# An antibody Fv against a stress-response A/B barrel protein

The target, a bacterial stress-response A/B barrel domain-containing protein: MVHHIVMWKFKPEIEEERKADLKKDMEANLSSLIGKVPGLLSVSFVSEPFASSTHDMALVTTFEKAEDIKAYSAHPEHVKVADIYVRPFVTERACLDYRD

The starting antibody Fv: VH: EVQLVESGGGLVQPGGSLRLSCAASGFDIDNFRMNWVRQAPGKGLEWVGEIMGYGKFITTHYAESVKGRFTISRDDSKNSLYLQMNSLKTEDTAVYYCARLGRYYYDSDDEEQKKEPWGQGTTVTVSS VL: DIVMTQTPLSLSVTPGQPASISCKSSQSVTTLLGLTFLNWVLQKPGQSPQRLIYEASKRDSGVPDRFSGSGSGTDFTLKISRVEAEDVGVYYCMQSLDGRTFGQGTKLEIK

This is the structural model for those sequences.
């Protein structure tokens, strides 16, 4: 099983009152990629981190094979979701890919 | 050091075919949306189409003016983009640019990967 | 297709004076989340095009701060606060929401 974990912070210009709705939209649209992107086995979005966290949200995904991560990243449905719902609002991306 | 170099332009008769190439260096084209844009003599820019995706999920998208006649493809092992033009018309006469329009598929803070470089263009003349 | 309409189509400016270019889209290029898929591209004489502005108002690296973009929805403006000789060329707005379409271009000349 291959794991792809991404964490972000909100950009500093994002108003606090927008953050809950933005995360809701991120979760819904990233989760919708299940069944649209072959090789994507699971999607879990972390929207409520504890105060000890350094980041504001995380995406936890699993894949059958390591090359499926790049296929997912380049997939038209993922690119649309990322460009509309994620990339405009986030910064300080951290990513860890591993196999268990 | 990022470069896009178009080639394959020339003179062709109406109804003919021509294949344009774009050699990319300094980046891997399978990480980006790649585009063809054209400019008729004395006219503005016109988007021709794009290719994106990786592995078996490669997709193309075309302007209506070329749909069904033009085909975009790429060869990732040669880091090259292609435009196959069939059923050419005089109104297809233009300089054709290869361009990296769109972000790096992986989200990144690297400013170079946010740039949208263009090639120098190659001239296609469709004339009897 | 999303049609992009620029005005004026030609602009002659005394060096040091401001210039303003308008762009209208046939439908909104701003999403419900406020993200705007509007770009400004410059083609200098004898050169390939280069992007100046993305997301309506963000300058690419290396673009002088005398260039500024504004607008949302369907109405956009590019302003040059003080025109210099190197600014000569054709300016295009381009939407990138659904495919890409360019405006007709605005030719900027020095008088």
């Amino acid at each position: 099983m291959v794991h792809h974990i991404v964490m972000w912070k909100f950009k500093p210009e994002i108003e606090e009152e927008r953050k809950a709705d933005l995360k809701k939209d991120m979760e819904a649209n990233l989760s919708s990629l299940i069944g649209k992107v072959p090789g994507l086995l699971s999607v879990s979005f972390v929207s409520e981190p504890f105060a000890s966290s350094t980041h504001d949200m995380a995406l936890v995904t699993t894949f059958e094979k390591a090359e499926d991560i790049k296929a997912y990243s380049a997939h038209p449905e993922h690119v649309k979701v990322a460009d509309i719902y994620v990339r405009p609002f986030v910064t300080e991306r951290a990513c860890l890919d591993y196999r268990d | 050091e990022v470069q896009l170099v178009e080639s394959g332009g020339g003179l062709v008769q109406p109804g003919g075919s021509l294949r344009l190439s774009c050699a990319a260096s300094g980046f891997d084209i399978d990480n980006f949306r790649m585009n063809w844009v054209r400019q008729a003599p004395g006219k503005g820019l016109e988007w021709v189409g794009e290719i994106m995706g990786y592995g078996k999920f490669i997709t193309t998208h075309y302007a209506e003016s070329v749909k069904g006649r033009f085909t975009i493809s790429r060869d990732d092992s040669k880091n090259s983009l292609y435009l196959q033009m069939n059923s050419l018309k005089t109104e297809d006469t233009a300089v054709y640019y290869c361009a990296r329009l769109g972000r790096y598929y992986y989200d990144s803070d690297d400013e170079e990967q946010k740039k949208e470089p263009w090639g120098q263009g190659t001239t296609v003349t469709v004339s009897s | 297709d999303i049609v992009m309409t620029q005005t004026p189509l030609s602009l002659s400016v005394t060096p040091g004076q401001p210039a303003s270019i308008s762009c209208k889209s046939s439908q909104s290029v701003t999403t419900l989340l406020g993200l705007t898929f509007l770009n400004w591209v410059l083609q200098k004489p004898g050169q390939s095009p280069q992007r100046l502005i993305y997301e309506a108002s963000k300058r690419d690296s290396g673009v002088p701060d005398r260039f500024s973009g504004s607008g949302s929805g369907t109405d956009f403006t590019l302003k040059i606060s003080r025109v210099e000789a190197e600014d000569v060329g054709v300016y295009y707005c381009m939407q990138s929401l659904d495919g890409r379409t360019f405006g007709q271009g605005t030719k900027l000349e020095i008088k």

The site spans helices and loops. The heavy chain covers the target's stretch from K70 to D83, with a salt bridge at each end, and reaches loop residues P38, R87 and R93. The light chain rests on a hydrophobic patch at target Y85, P88 and F89. Numbering runs sequentially along each chain, without an antibody scheme. All structures and binding effects here are computed, not measured.

## 1. Heavy-chain N31->W/Y54->D/F57->T

This variant shows a predicted affinity loss against the start. Originally, N31 hydrogen-bonds to target K70, Y54 lies against target K70 and A71, and F57 covers target P38 and H75. The variant cannot be placed reliably, but removing two aromatic surfaces is a plausible cost.

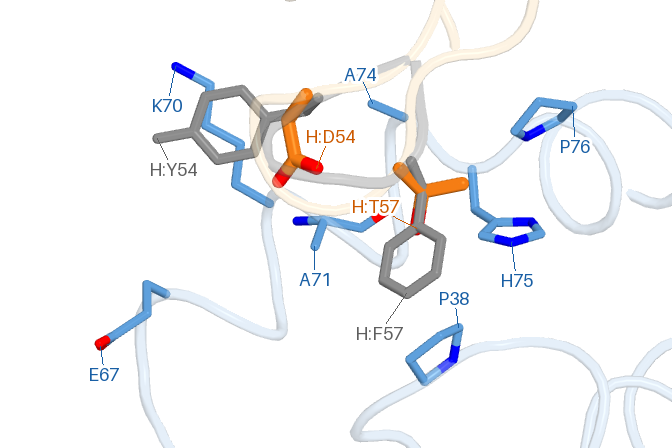
Heavy-chain Y54->D/F57->T near target P38, K70, A71 and H75, with old side chains gray, new ones orange and target residues blue. The close-ups each come from a single predicted structure, whose polar contacts are dashed; the text counts only contacts that most of the models share.

## 2. Heavy-chain Y105->G and light-chain T31->F/F37->N

These mutations are expected to lower affinity. Y105 rests on target S73, A74 and V79 and makes a backbone hydrogen bond with R87. In the light chain, T31 has no lasting contact and F37 only grazes target D83 and I84. The new pose is uncertain; glycine removes a ring and may loosen CDR-H3, though its share cannot be separated.

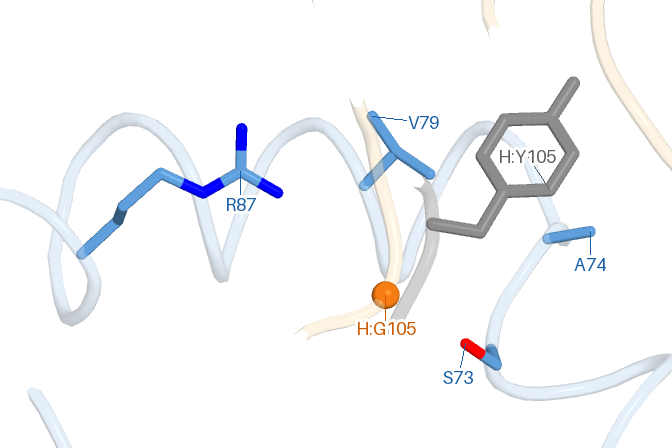
Heavy-chain Y105->G beside target S73, A74, V79 and R87.

## 3. Heavy-chain D107->G

In the D107->G variant, predicted recognition is better, making this the best design so far. Aspartate lies against target R87 and R93, with a backbone hydrogen bond to R93. Glycine hardly reaches either, but neighboring heavy-chain Y106 gains a backbone bond to R93. Although an acid would seem to suit two arginines, freedom for the loop to settle may matter more here.

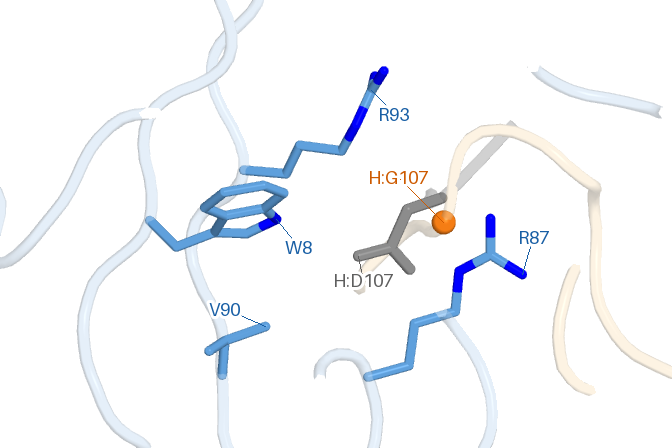
Heavy-chain D107->G beside target R87 and R93.

## 4. Heavy-chain M52->N/G107->D and light-chain L35->V

Predicted affinity is near parity, and the variant is not kept. N52 gives up methionine's packing against target P76 and V79, D107 only brushes R93, and the shorter V35 holds target P88 and F89 but loses I84. Heavy-chain Y105 also lets go of target A74, V79 and R87, while heavy-chain Y104 takes up A74 and R33 takes up V79, perhaps in compensation.

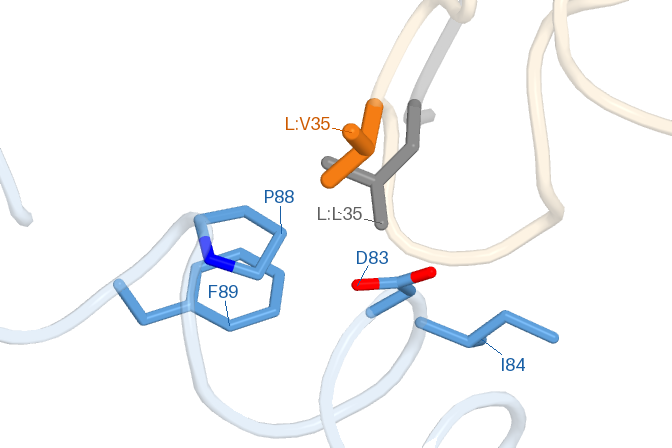
Light-chain L35->V beside target I84, P88 and F89.

## 5. Heavy-chain F57->L/Y104->Q

F57->L/Y104->Q is expected to lower affinity sharply. F57 spreads its ring over target P38 and H75, whereas Y104 merely skims R87. Leucine may be a poor substitute for that flat surface, but no dependable pose emerges, and glutamine could also disturb CDR-H3.

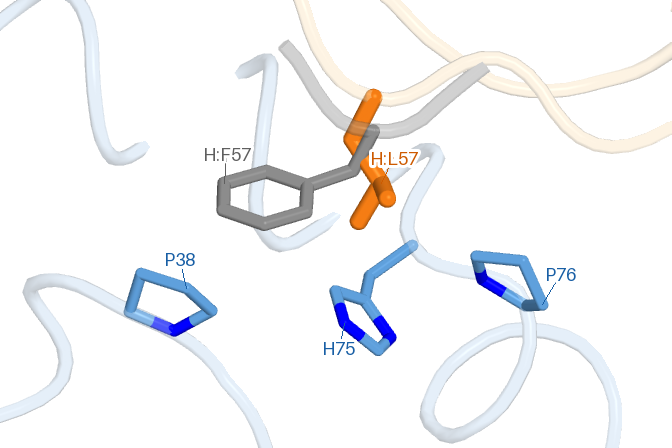
Heavy-chain F57->L beside target P38, H75 and P76.

## 6. Heavy-chain Y105->F

In the Y105->F variant, modelled recognition is much poorer, and the binding geometry is uncertain. Only a hydroxyl is removed, so phenylalanine could in principle preserve both the packing against target S73, A74 and V79 and the backbone bond to R87. The contacts do not explain the loss.

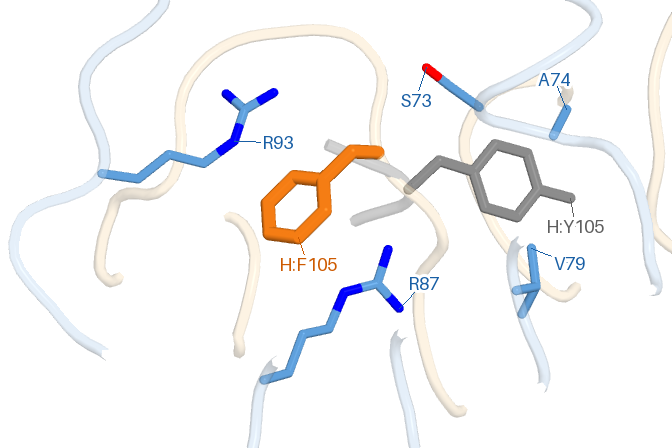
Heavy-chain Y105->F among target S73, A74, V79 and R87.

## 7. Heavy-chain Y104->P/Y105->F and light-chain L35->V

This variant brings a large predicted affinity gain and becomes the best design so far. P104 forms a backbone hydrogen bond with target R87, which tyrosine scarcely reached. F105 keeps the ring against target S73, A74 and V79 but drops its own bond to R87, while V35 retains P88 and F89 without I84. Light-chain K58 gains a salt bridge with target E13, and heavy-chain hydrogen bonds to target K70, T91 and R93 disappear.

Since Y105->F alone is unfavorable, its context evidently matters. Proline may hold CDR-H3 in a shape that suits phenylalanine, although its effect is not isolated from that of valine.

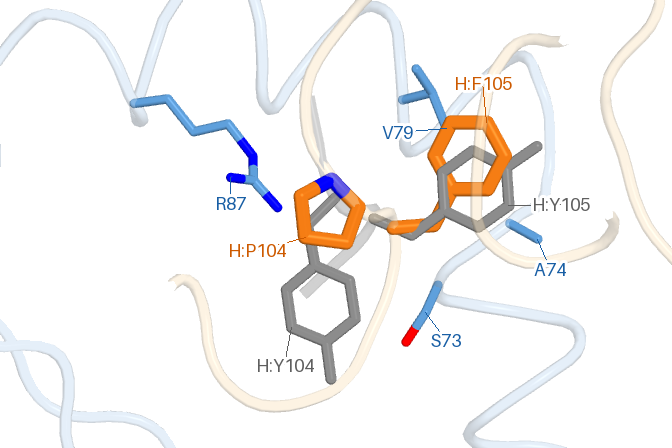
Heavy-chain Y104->P/Y105->F beside target S73, A74, V79 and R87.

## 8. Heavy-chain G53->I/R103->K/G107->H

These mutations are expected to lower affinity greatly. G53 and G107 lightly touch target A74 and R93, respectively, and R103 lies against target R87 despite their shared charge. Lysine keeps that charge but lacks arginine's flat stacking group, and replacing glycines may strain the loops. Without a reliable pose, both explanations remain tentative.

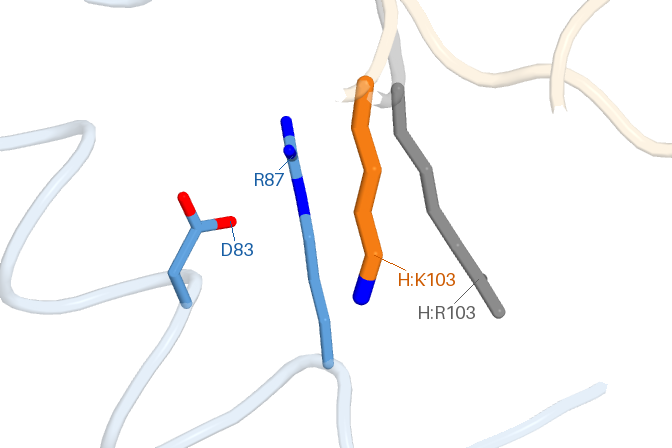
Heavy-chain R103->K near target D83 and R87.

## 9. Heavy-chain T59->P/Y106->A/D109->R

Predicted recognition is far poorer in this variant. Beforehand, T59 touches target P76, Y106 lies along target K70 and S73 and hydrogen-bonds to K70, and D109 forms a salt bridge with target R87. The new arrangement is unresolved. Charge reversal beside an arginine, loss of a ring and a proline in CDR-H2 could each contribute.

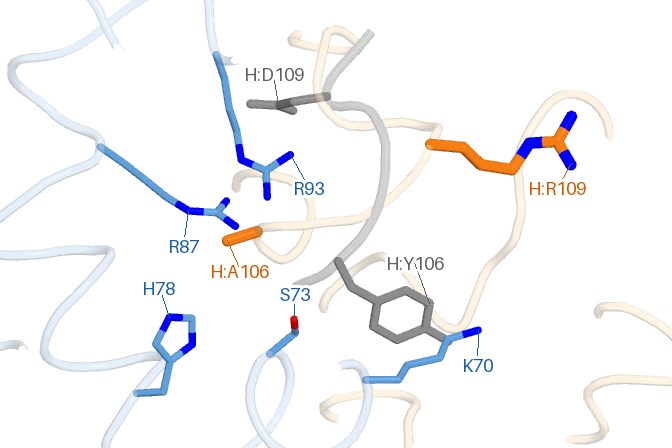
Heavy-chain Y106->A/D109->R near target K70, S73, R87 and R93.

## 10. Heavy-chain G107->D

Variant G107->D gives approximate parity in predicted affinity, so glycine stays. Aspartate restores packing and a backbone hydrogen bond to target R93, with no clear benefit. Glycine's advantage in variant 3 thus seems to depend on the surrounding loop, which now carries P104 and F105.

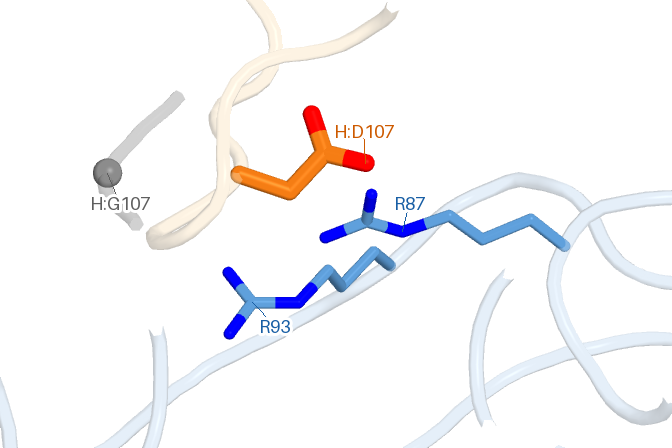
Heavy-chain G107->D beside target R87 and R93.

## 11. Light-chain L33->F

L33->F is expected to lower affinity substantially. Both residues make a backbone hydrogen bond with target R18 and nestle against Y85 and F89; phenylalanine also reaches target D25. A bulky ring beside that carboxylate may crowd it or shield it from water, but the contacts alone do not account for so large a loss.

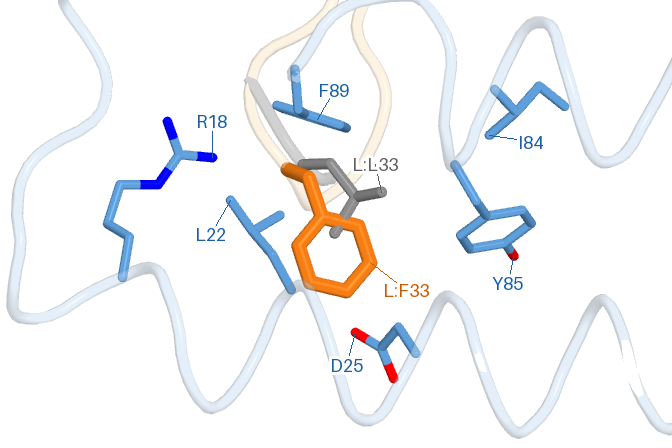
Light-chain L33->F among target R18, D25, Y85 and F89.

## 12. Heavy-chain R33->K/M52->Y/G53->E

In this variant, computed recognition is poorer. K33 loses arginine's salt bridge with target D83, Y52 keeps target P76 but not V79, and E53, like glycine, only grazes A74. Nearby, heavy-chain Y54 shifts off target K70, and F57 leaves target P38 and H75. The larger residues may displace CDR-H2, and positive charge alone does not preserve the bridge here.

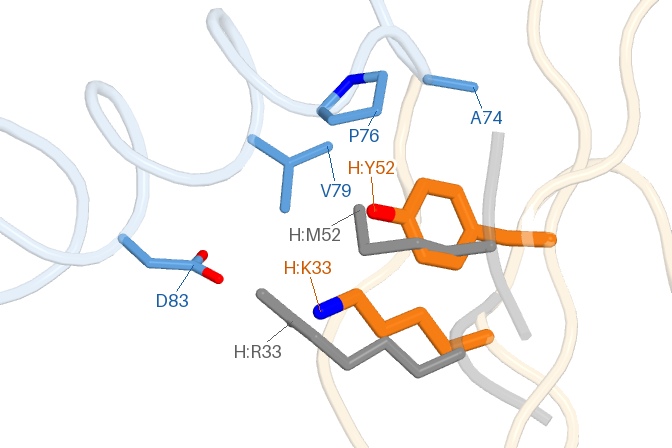
Heavy-chain R33->K/M52->Y near target P76, V79 and D83.

## 13. Heavy-chain G107->R and light-chain V35->I

The pair gives roughly equal predicted affinity and is not carried forward. R107 finds no stable partner where glycine brushed target R93, and isoleucine covers target P88 and F89 as valine does. Heavy-chain R33 loses its bridge to target D83, and P104 its bond to R87. Why these losses cost so little is unclear.

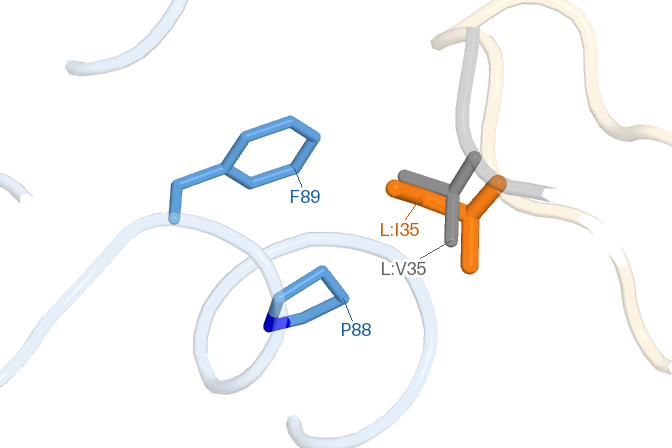
Light-chain V35->I beside target P88 and F89.

## 14. Heavy-chain Y54->K/F57->L/D109->L

These mutations are expected to lower affinity steeply, and no trustworthy pose results. They remove the rings lying on target K70, A71, P38 and H75, together with the acid paired with target R87. K54 could also repel target K70. The result echoes variants 1 and 5, though none tests F57 alone.

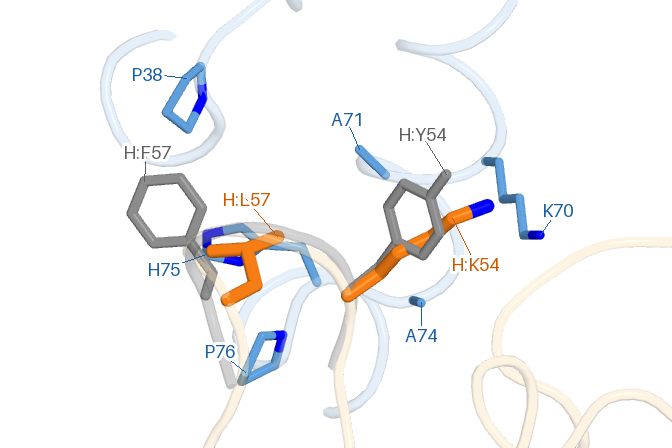
Heavy-chain Y54->K/F57->L, laid onto the earlier design's pose, near target P38, K70, A71 and H75.

## 15. Light-chain E55->D

In the E55->D variant, predicted recognition is essentially intact, and glutamate is retained. E55 only skirts target K11 and P88, and the shorter aspartate makes no persistent contact. Trimming so peripheral a side chain while preserving its charge probably changes little.

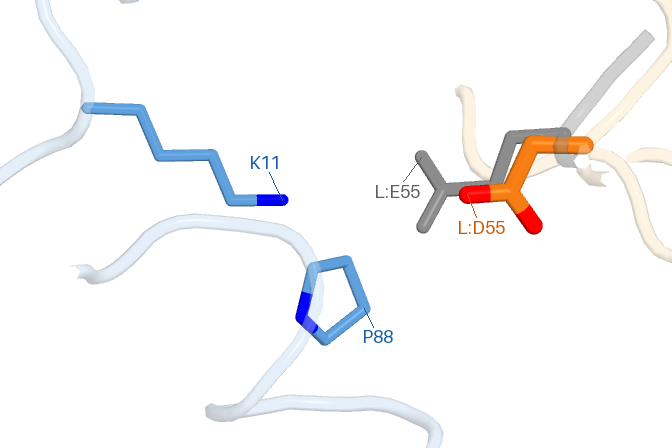
Light-chain E55->D near target K11 and P88.

## 16. Heavy-chain Y106->N and light-chain L32->H

This variant yields a large predicted affinity gain and becomes the best design so far. N106 exchanges tyrosine's contacts with target K70 and S73 for a backbone hydrogen bond to R93, and heavy-chain D109 gains hydrogen bonds to the backbone of target E92 and R93. H32 settles against target Y85, whereas leucine had no regular partner. The smaller asparagine may let CDR-H3 align with the target loop while histidine extends the light chain's packing; neither can be credited alone.

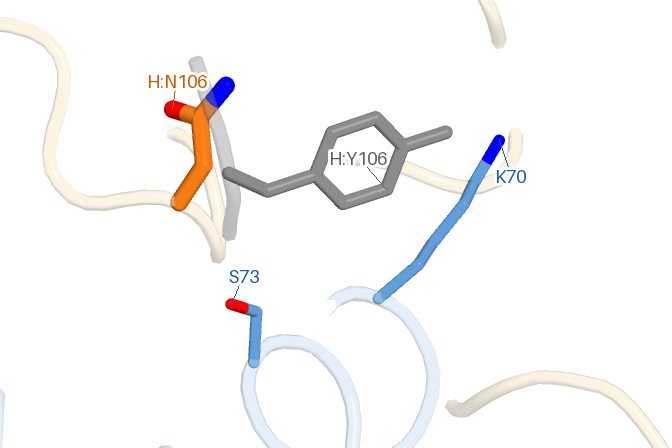
Heavy-chain Y106->N near target K70 and S73.

## 17. Heavy-chain R33->D/G107->A

R33->D/G107->A is expected to lower affinity severely. D33 loses the salt bridge to target D83, which it would tend to repel, while A107 meets target R93 more fully than glycine does. Heavy-chain D109 loses its bond to R93, and the light chain loses contacts with target I84 and E13. Because variant 13 tolerates losing the D83 bridge, repulsion or these wider shifts may be responsible.

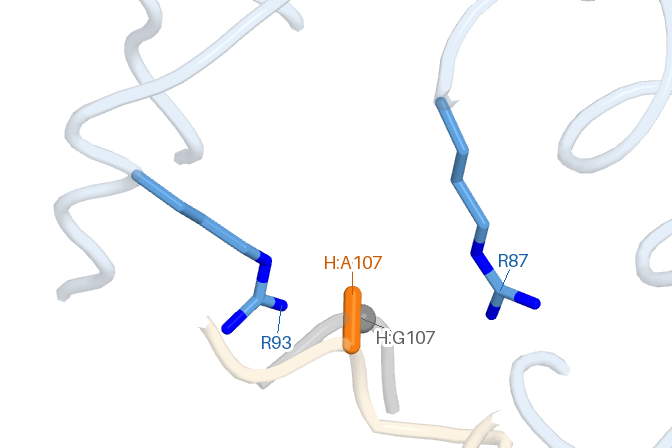
Heavy-chain G107->A beside target R87 and R93.

## 18. Heavy-chain G107->Y

In the G107->Y variant, predicted recognition is poorer. Tyrosine presses against target R87 and R93, which glycine only brushes, and forms a backbone bond to R93. However, heavy-chain N106 and D109 lose their hydrogen bonds to the target's E92–R93 segment. The ring appears to gain its contacts at its neighbors' expense.

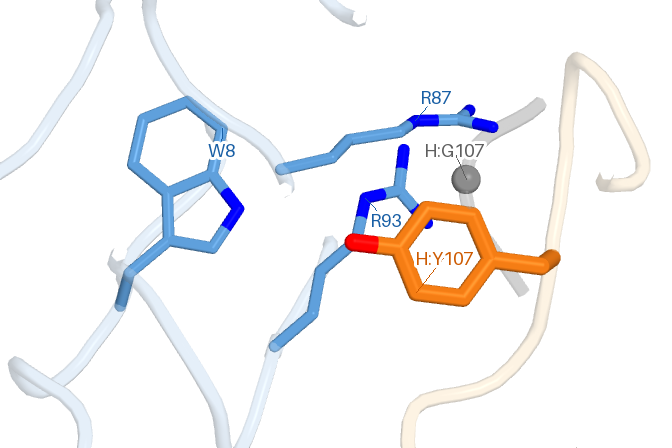
Heavy-chain G107->Y, with the old binder laid onto the new pose, near target W8, R87 and R93.

## What the target wants from a binder

Variant 16 is the best overall, with predicted binding far better than the start and a confidently modelled interface. It carries heavy-chain Y104->P/Y105->F/Y106->N/D107->G and light-chain L32->H/L35->V.

Its sequence: VH: EVQLVESGGGLVQPGGSLRLSCAASGFDIDNFRMNWVRQAPGKGLEWVGEIMGYGKFITTHYAESVKGRFTISRDDSKNSLYLQMNSLKTEDTAVYYCARLGRPFNGSDDEEQKKEPWGQGTTVTVSS VL: DIVMTQTPLSLSVTPGQPASISCKSSQSVTTHLGVTFLNWVLQKPGQSPQRLIYEASKRDSGVPDRFSGSGSGTDFTLKISRVEAEDVGVYYCMQSLDGRTFGQGTKLEIK

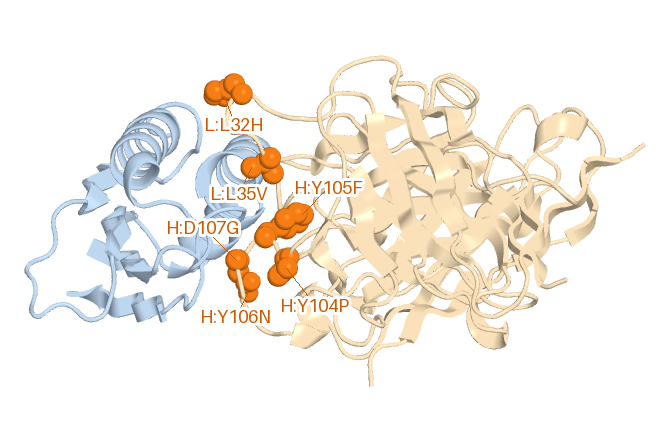
The whole final complex, with the target pale blue, the binder pale orange and side chains that differ from the start as orange spheres.

In heavy-chain CDR-H3, the predictions favor a ring at 105 against target S73, A74 and V79, supported by backbone hydrogen bonding: P104 and F105 with target R87, N106 with R93, and D109 with E92 and R93. Phenylalanine is favored in combination, but not as a lone substitution. Glycine suits position 107; charged residues there appear tolerable in some settings, while tyrosine is disfavored in the final loop.

Elsewhere in the heavy chain, the preferred designs keep D30 opposite target K70, R33 opposite target D83, a flexible M52 against P76 and V79, and aromatics at 54 and 57. Support for these comes from modelled contacts and combined mutations only. In the light chain, H32, L33 and a modest aliphatic residue at 35 cover the target's I84, Y85, P88 and F89 patch, while K58 pairs with target E13.

The predictions argue against enlarging light-chain L33 to phenylalanine, and against combinations that strip the CDR-H2 rings or reverse the charge at heavy-chain 33 or 109. Overall, they favor side chains that leave neighboring interactions in place over bulk that merely touches more of the target.